# Tuning a nanobody against a HAD family phosphatase

The target is a HAD family phosphatase from Bacteroidota. The site centres on a helix with both nonpolar and polar side chains, flanked by the end of a second helix, strands and loops.

Target sequence: MKYKAIFIDVDGTLLTDELIISSGTKEVLGKLNKQGILISIVTARPPGASLPYYNELGVTENPIICFNGALIMQNNMVLHEEVIGAMEIMQIINEVKNFNINISLYKHHDWYTNQIDYWIKQEVQITHAKVTKIDFDLLISSNFYANKLLLMGQPFEISNVETHLKNIGFDYLNIHKSKPTYLEIMNNSASKSRGIEGIIKVLDITADEIITIGDNFNDIDMFLLARTSIAMGNAPEEVKKYATIVTDNNNSDGIRKALNNLIKK

Starting nanobody: QWQLVESGGGLVQAGGSLRLSCTASGFTSSNFNNGWYRQTAGNEREWVAFINTNGFTFYADSVKGRFTISRDNAKNTVYLQMNSLKPEDTAVYYCATEDLRGGKAKIYWGQGTPVTVSS

Computed backbone of the complex, before any changes:
Amino acid sequence: MKYKAIFIDVDGTLLTDELIISSGTKEVLGKLNKQGILISIVTARPPGASLPYYNELGVTENPIICFNGALIMQNNMVLHEEVIGAMEIMQIINEVKNFNINISLYKHHDWYTNQIDYWIKQEVQITHAKVTKIDFDLLISSNFYANKLLLMGQPFEISNVETHLKNIGFDYLNIHKSKPTYLEIMNNSASKSRGIEGIIKVLDITADEIITIGDNFNDIDMFLLARTSIAMGNAPEEVKKYATIVTDNNNSDGIRKALNNLIKK
Amino acid sequence: QWQLVESGGGLVQAGGSLRLSCTASGFTSSNFNNGWYRQTAGNEREWVAFINTNGFTFYADSVKGRFTISRDNAKNTVYLQMNSLKPEDTAVYYCATEDLRGGKAKIYWGQGTPVTVSS
């Protein structure tokens, strides 16, 4: 058996544009799982937004990599995490007070905000995750930490917040827009490849024995880690250059087509 | 082996000043976020101030304009200058260091130094 694990991004990869797993994708991944190949999601999403797809694939016992590597979970246990501490969280909250934005803190399965507004309601509709409204000062007084902060707002506000926070200089955080309206903040040592390395080390799996599948710039590091990497057809041309295989897009059964060719019947 | 040792507490009249010091041993304090908490009898610890690795400082609203956190890297020491003290500032003051290494949020505490502000 040549391959022991497959690591798959969610958005633009596992999911169609309608945010579903196609029947072709379910079938091929289900067959490979029954053959003993580890199927693992590697995603920017929190666990609550990702685990329904694990249930749909029938792989709920497998490790999941969330927040772009800042959190690895299995069976509701944290296997590994990269964190943002209370001092930095309070600093960020204080610095963004004057902007018209929503502040969200993510820790493990939990999602916290100080305000239920348009941005929270939209994110609930997208992810079906449960949010908790809470006073952040109370959270921080209990030595809270986060795996991720998410700031949401109008594009103008988010660009100004990004500039402001980058001018402050948070040496240990990655601060980037995932959409014009979303600013994401995580520990800068978090990456998809680091998350995968953590799992394969524990399972005694080598980089030669894995397949990575993705569609965007944050997938390049896991492409470079694995001997075999698959870029979806919807990926930017620059991203495709780092993968060993390019397949059809996420709406055209790209995963099924690539895996059927790679792992012959 | 990580140690945080506070000093500088005591009795002071309202309107007066005190300077607290937190000297770290077993690690380089400038590599970590450093801050102060305070606690009155029967109450939760209260966040007072933080200083991050880049030297930016942050304060609870109750102390803004009166308290100043600072750091002396050569002495491995963090300071809290407390001016215009009020009876409400009476508490045991704790130095804290937040350790993010290994991905876990861990706070190391000093033993505390009592501050009493009399009216």

Nothing here rests on measurement: every structure and outcome is predicted. Residues are numbered sequentially along each chain, without an antibody numbering scheme. Each round mutates the running best and is compared with it.

## CDR3 at the strand edge

Round 1. What does p.Lys104Tyr do in CDR3?

Result: Predicted affinity decreases. Binder Lys104 forms a salt bridge with target Glu81, which neutral tyrosine cannot replace. The variant cannot be placed reliably on the target, so either the lost charge or the added ring could be responsible. The starting design remains the running best.

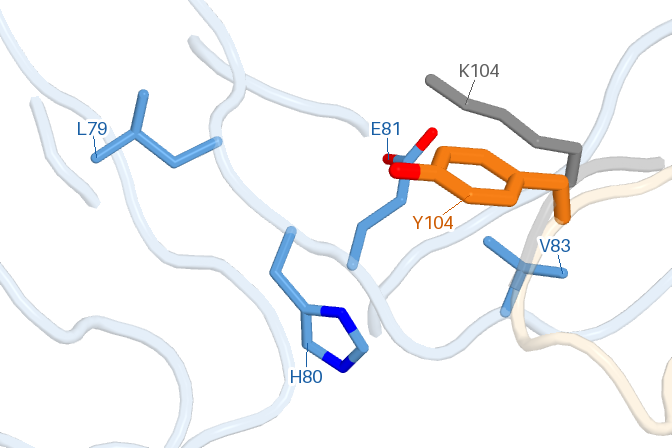
Mutation p.Lys104Tyr near target Glu81 and Val83, with the old side chain gray, the new one orange and target residues blue. Each close-up shows one of several predicted models, with close polar atoms joined by dashes; the text counts only contacts that most of the models share.

## CDR2 and the central helix

Round 2. How does p.Asn52Arg fare in CDR2?

Result: Predicted affinity increases greatly. Asparagine only grazes target Gln91, whereas arginine hydrogen-bonds to it and to the target Gly169 backbone, and rests against target Phe170. Its greater reach probably lets it span helix and loop. Elsewhere, binder Leu100 gains contact with target Tyr172, while binder Lys104 loses its salt bridge. The mutation is carried forward.

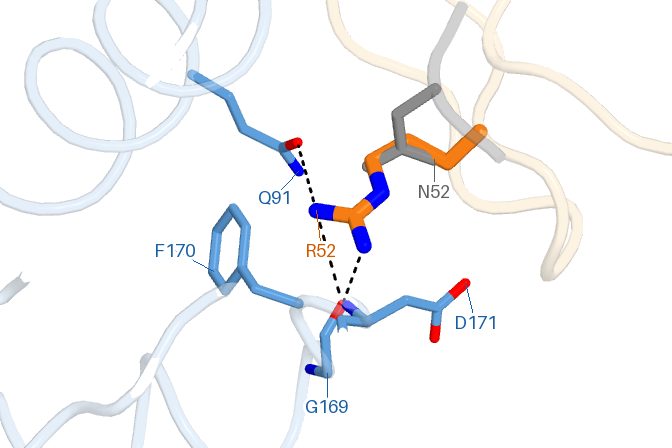
Mutation p.Asn52Arg beside target Gln91, Gly169 and Phe170.

Round 3. What follows from p.Arg52Trp with p.Glu98Asn?

Result: Predicted affinity decreases sharply, and neither is kept. The pair replaces both the arginine linking helix and loop and binder Glu98, which hydrogen-bonds to the backbone of target Ala86 and Met87. No dependable model of the new complex emerges, and the two effects cannot be separated.

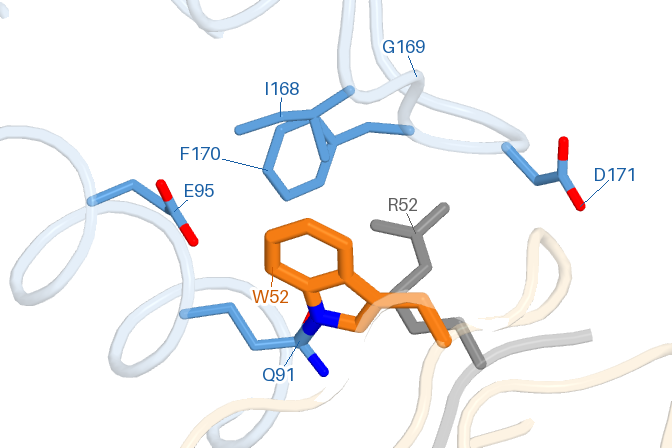
Mutation p.Arg52Trp with target Gln91, Gly169 and Phe170.

Round 4. What about p.Arg52Tyr with p.Lys104Phe?

Result: There is a large decrease in predicted affinity. Binder Tyr52 hydrogen-bonds to target Gln91 and the Met87 backbone, but lacks arginine's contacts with target Gly169 and Phe170. Binder Phe104 lies against target Glu81, and binder Phe56 leaves target Ile168. A looser hold on that loop may contribute, though neither mutation is tested alone. Both are dropped.

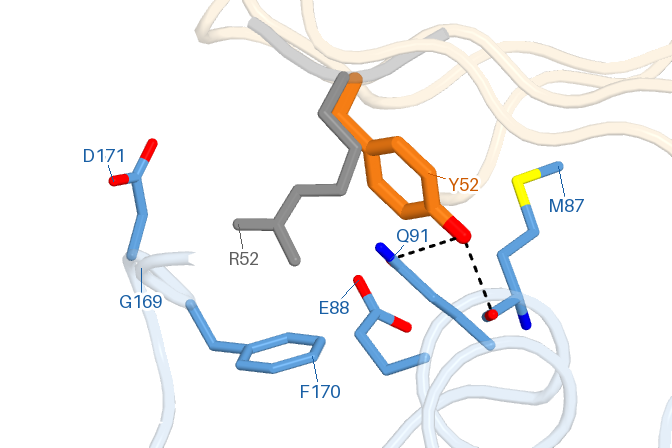
Mutation p.Arg52Tyr among target Met87, Gln91, Gly169 and Phe170.

Round 5. What happens with p.Phe56Tyr and p.Phe58Thr?

Result: Predicted affinity increases substantially. Binder Tyr56 retains the old ring's contact with target Ile168 and adds target Glu95. Where binder Phe58 simply leans on target Gln91, threonine hydrogen-bonds to target Gln91 and Glu95 and touches target Asn94. Hydroxyl groups plausibly suit this polar stretch of helix, but the credit belongs to the pair. Both join the running best.

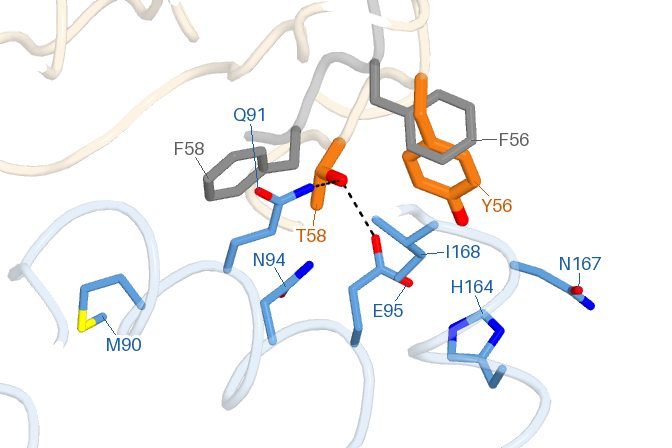
Mutations p.Phe56Tyr and p.Phe58Thr near target Gln91, Asn94, Glu95 and Ile168.

## The tip of CDR3

Round 6. How does p.Ala105His compare?

Result: Predicted affinity decreases, so alanine stays. It only brushes target Val83 and Gly85, while histidine settles against target Asn143 and Tyr145. These added contacts do not explain the loss.

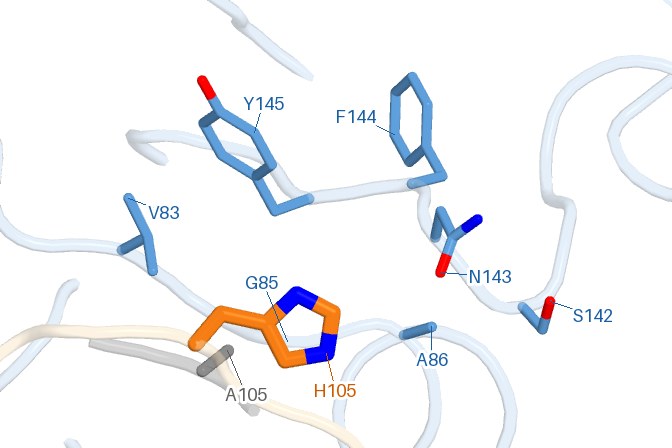
Mutation p.Ala105His with target Val83, Gly85, Asn143 and Tyr145.

Round 7. What is the effect of p.Gly103Ala?

Result: Predicted affinity decreases steeply. Glycine's backbone hydrogen bond to the target Val83 backbone gives way to glancing contacts along target His80 to Val83. Farther off, binder Asn54 and Thr58 lose hydrogen bonds to target Ile168 and Gln91, respectively. The loop may settle differently with alanine and shift the binder, which need not mean that every side chain would do so. Glycine is retained.

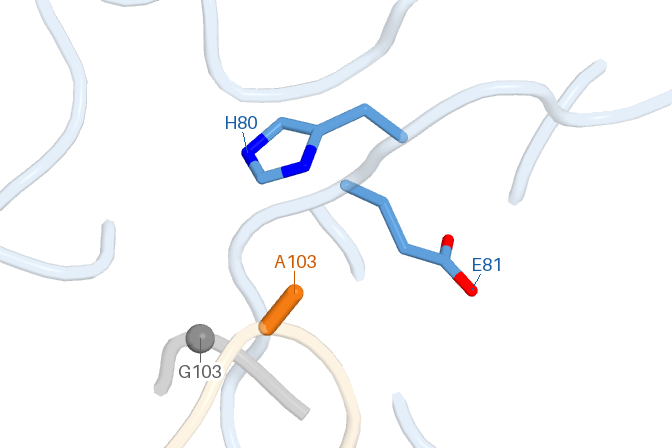
Mutation p.Gly103Ala near target His80 and Glu81, with the old binder overlaid on the new pose.

Round 8. What do p.Gly102Gln and p.Lys104Asp do together?

Result: A large decrease in predicted affinity follows. Binder Gly102 skims target Glu82, but glutamine finds no lasting partner. Aspartate, like the lysine it replaces, scarcely meets target Val83. Reduced loop flexibility or negative charge near target Glu81 and Glu82 could be the cause, but the contacts do not settle it. Neither is adopted.

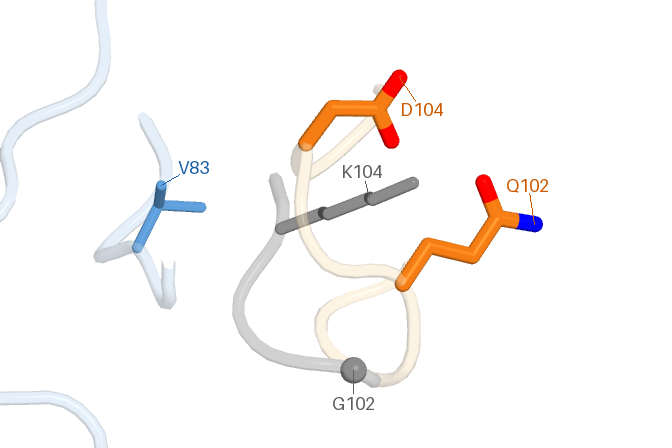
Mutations p.Gly102Gln and p.Lys104Asp with target Val83, the old binder overlaid on the new pose.

## CDR1 and the start of the helix

Round 9. What comes of p.Asn33Met?

Result: Predicted affinity increases. Asparagine hydrogen-bonds to target Glu88, whereas methionine lies across target Met87, Glu88 and Gln91. Covering the helix with a flexible, nonpolar side chain appears to outweigh the lost hydrogen bonds, including those from binder Arg52 to target Gly169 and binder Gly103 to target Val83. This variant becomes the running best.

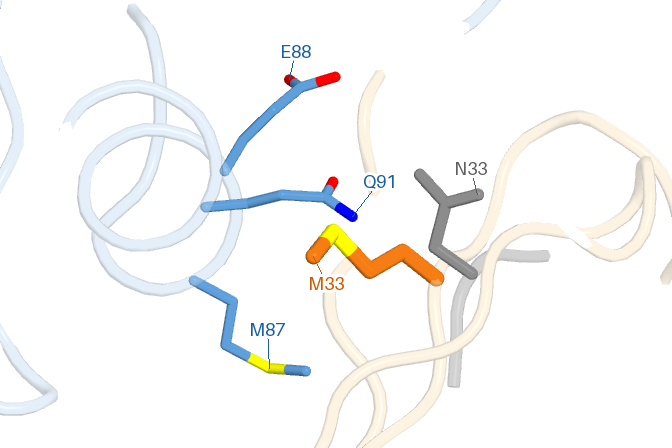
Mutation p.Asn33Met beside target Met87, Glu88 and Gln91.

## The helix face and its borders

Round 10. How does the design respond to p.Lys104Thr?

Result: Predicted affinity is essentially unchanged, and lysine stays. Both side chains merely graze target Val83. With the starting salt bridge already gone, there seems little to lose here.

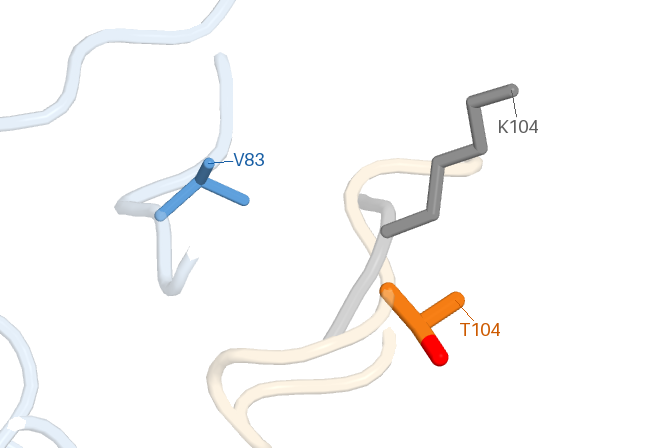
Mutation p.Lys104Thr near target Val83.

Round 11. What happens when p.Ser30Tyr accompanies p.Phe50Arg?

Result: Predicted affinity decreases greatly, and both are discarded. Binder Ser30 hardly reaches target Tyr172, while binder Phe50 covers target Met87, Met90 and Gln91. Burying a charge against those methionines would probably be costly, but the variant has no trustworthy pose and neither mutation is isolated.

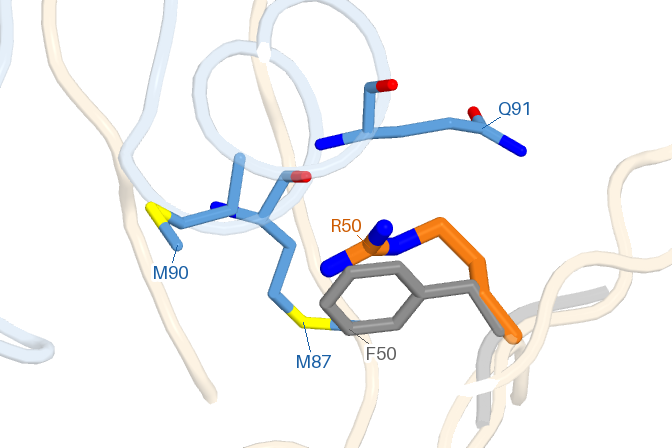
Mutation p.Phe50Arg with target Met87, Met90 and Gln91, the variant overlaid on the earlier design's pose.

Round 12. What does p.Ile107Leu do?

Result: Predicted affinity stays about level. Isoleucine sits against target Met87 and Ser142, while leucine makes only light contact with target Ala86, Met87 and Asn143. New contacts from the binder framework to target Ile140 and Ser141 may compensate. The running best keeps isoleucine.

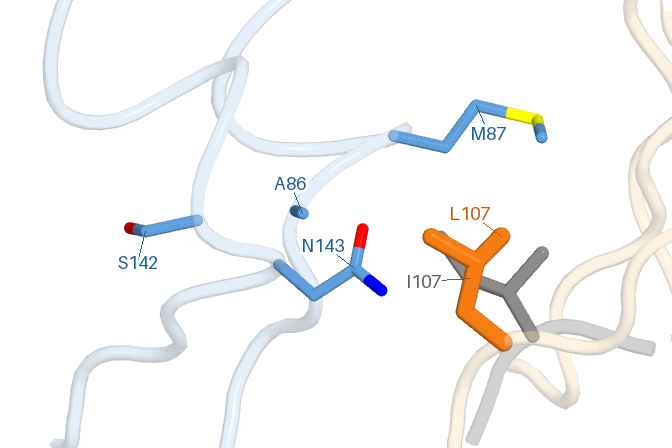
Mutation p.Ile107Leu among target Ala86, Met87, Ser142 and Asn143.

Round 13. How do p.Met33Glu and p.Arg52Asn fare?

Result: The pair decreases predicted affinity. Binder Glu33 still touches target Met87, but brings negative charge close to target Glu88. Binder Asn52 hydrogen-bonds to the target Gly169 backbone, yet gives up arginine's bond to target Gln91 and the salt bridge it now makes with target Glu88. Both mutations plausibly worsen the charge balance there, in unknown shares. Neither is kept.

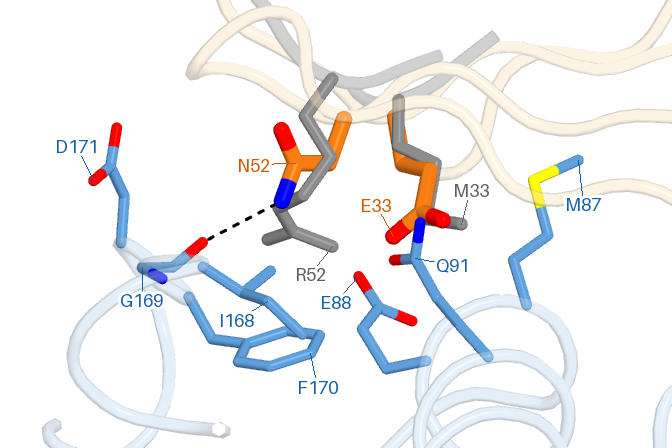
Mutations p.Met33Glu and p.Arg52Asn around target Met87, Glu88, Gln91 and Gly169.

## The rim of the site

Round 14. What is the outcome of p.Gly103Ser?

Result: Predicted affinity holds roughly steady. Serine preserves the hydrogen bond that glycine's backbone now makes with target Glu82. This position can therefore accept a side chain, and the contrast with alanine may reflect serine's polarity or the changed running best. Glycine stays.

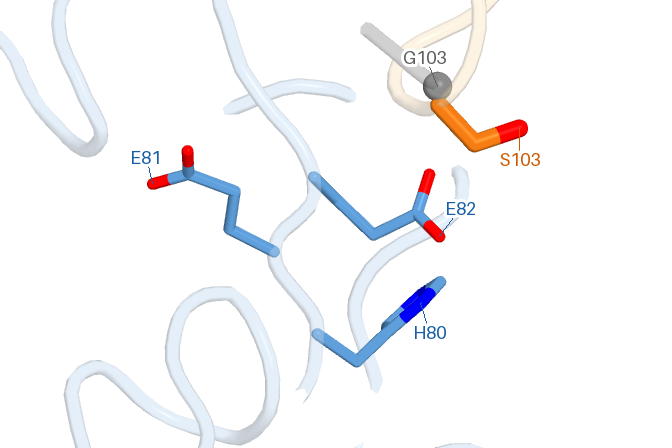
Mutation p.Gly103Ser alongside target His80, Glu81 and Glu82.

Round 15. How does p.Asn31Thr compare in CDR1?

Result: There is no appreciable change in predicted affinity. Either small polar side chain rests on target Tyr172, which suggests that this contact does not need asparagine's amide. The mutation is not carried forward.

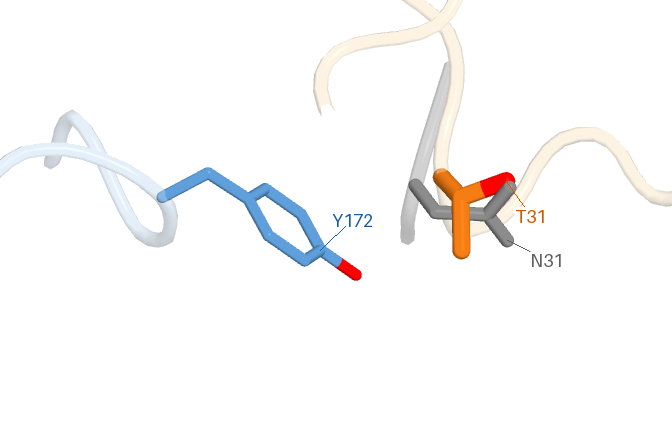
Mutation p.Asn31Thr beside target Tyr172.

Round 16. What follows from p.Arg101Ser in CDR3?

Result: Predicted affinity is much the same. Arginine lies against target Tyr172, whereas serine only brushes target Glu82, Asn187 and Ser189. Binder Asn31 gains a hydrogen bond to that tyrosine, possibly offsetting the loss. Arginine remains.

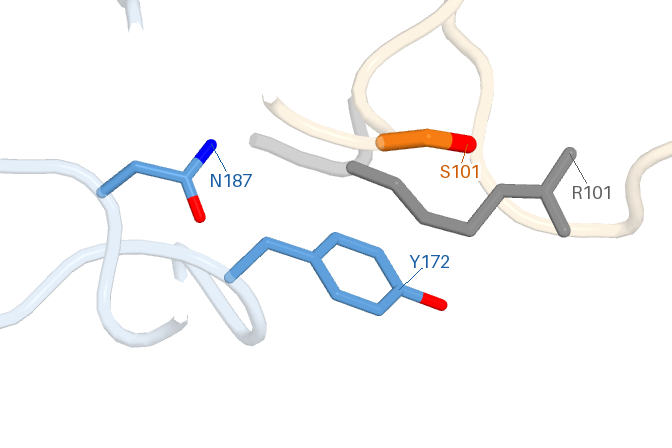
Mutation p.Arg101Ser with target Tyr172 and Asn187.

Round 17. What do p.Tyr56Asp and p.Arg101Tyr bring?

Result: Predicted affinity decreases sharply. Binder Asp56 hydrogen-bonds to target Gln91 but loses tyrosine's contacts with target Glu95 and Ile168. Binder Tyr101 has no stable partner, unlike arginine on target Tyr172. Replacing a ring with an acid near target Glu95 is a plausible cause, though the mutations are not tested separately. Both are dropped.

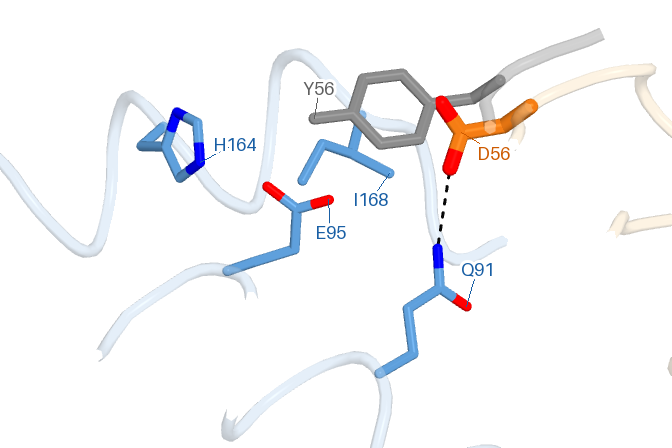
Mutation p.Tyr56Asp near target Gln91, Glu95, His164 and Ile168.

## The whole interface

The overall best is the design from round 9, carrying p.Asn33Met, p.Asn52Arg, p.Phe56Tyr and p.Phe58Thr. Its predicted affinity is far above that of the start, and its interface is modelled with confidence.

Final nanobody: QWQLVESGGGLVQAGGSLRLSCTASGFTSSNFMNGWYRQTAGNEREWVAFIRTNGYTTYADSVKGRFTISRDNAKNTVYLQMNSLKPEDTAVYYCATEDLRGGKAKIYWGQGTPVTVSS

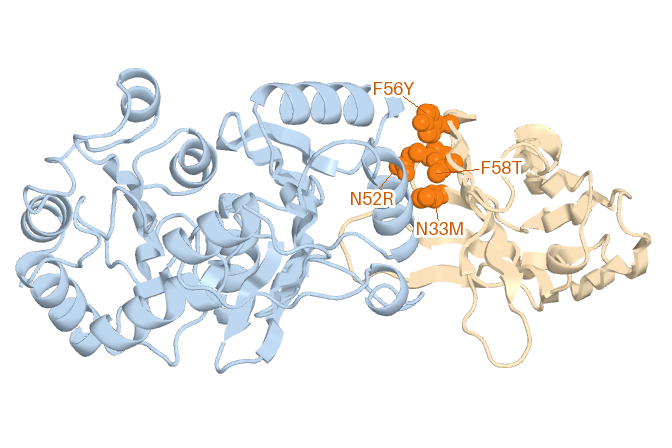
The whole final complex, with the target pale blue, the binder pale orange and side chains that differ from the start as orange spheres.

The predictions favor nonpolar cover over target Met87 and Met90, supplied by binder Met33 and the rings of binder Tyr37, Trp47 and Phe50. Beside this patch they favor a long, positive hydrogen-bond donor at binder position 52, reaching target Glu88, Gln91 and Phe170. They also favor a hydroxyl-bearing ring at binder position 56 paired with a small hydroxyl side chain at 58, together engaging target Gln91, Glu95 and Ile168. Binder Glu98 holds the backbone at the start of the helix, and binder Asp61 pairs with target Lys97, though neither is tested alone.

Binder positions 31, 101, 103, 104 and 107 each tolerate a substitution without predicted gain. The predictions argue against alanine at binder position 103, histidine at 105 and, in the starting design, tyrosine at 104. More tentatively, since the evidence comes from paired mutations, they favor avoiding aromatic rings at binder position 52, a charge at 50, and acids at 33, 56 or 104, close to the target's own glutamates.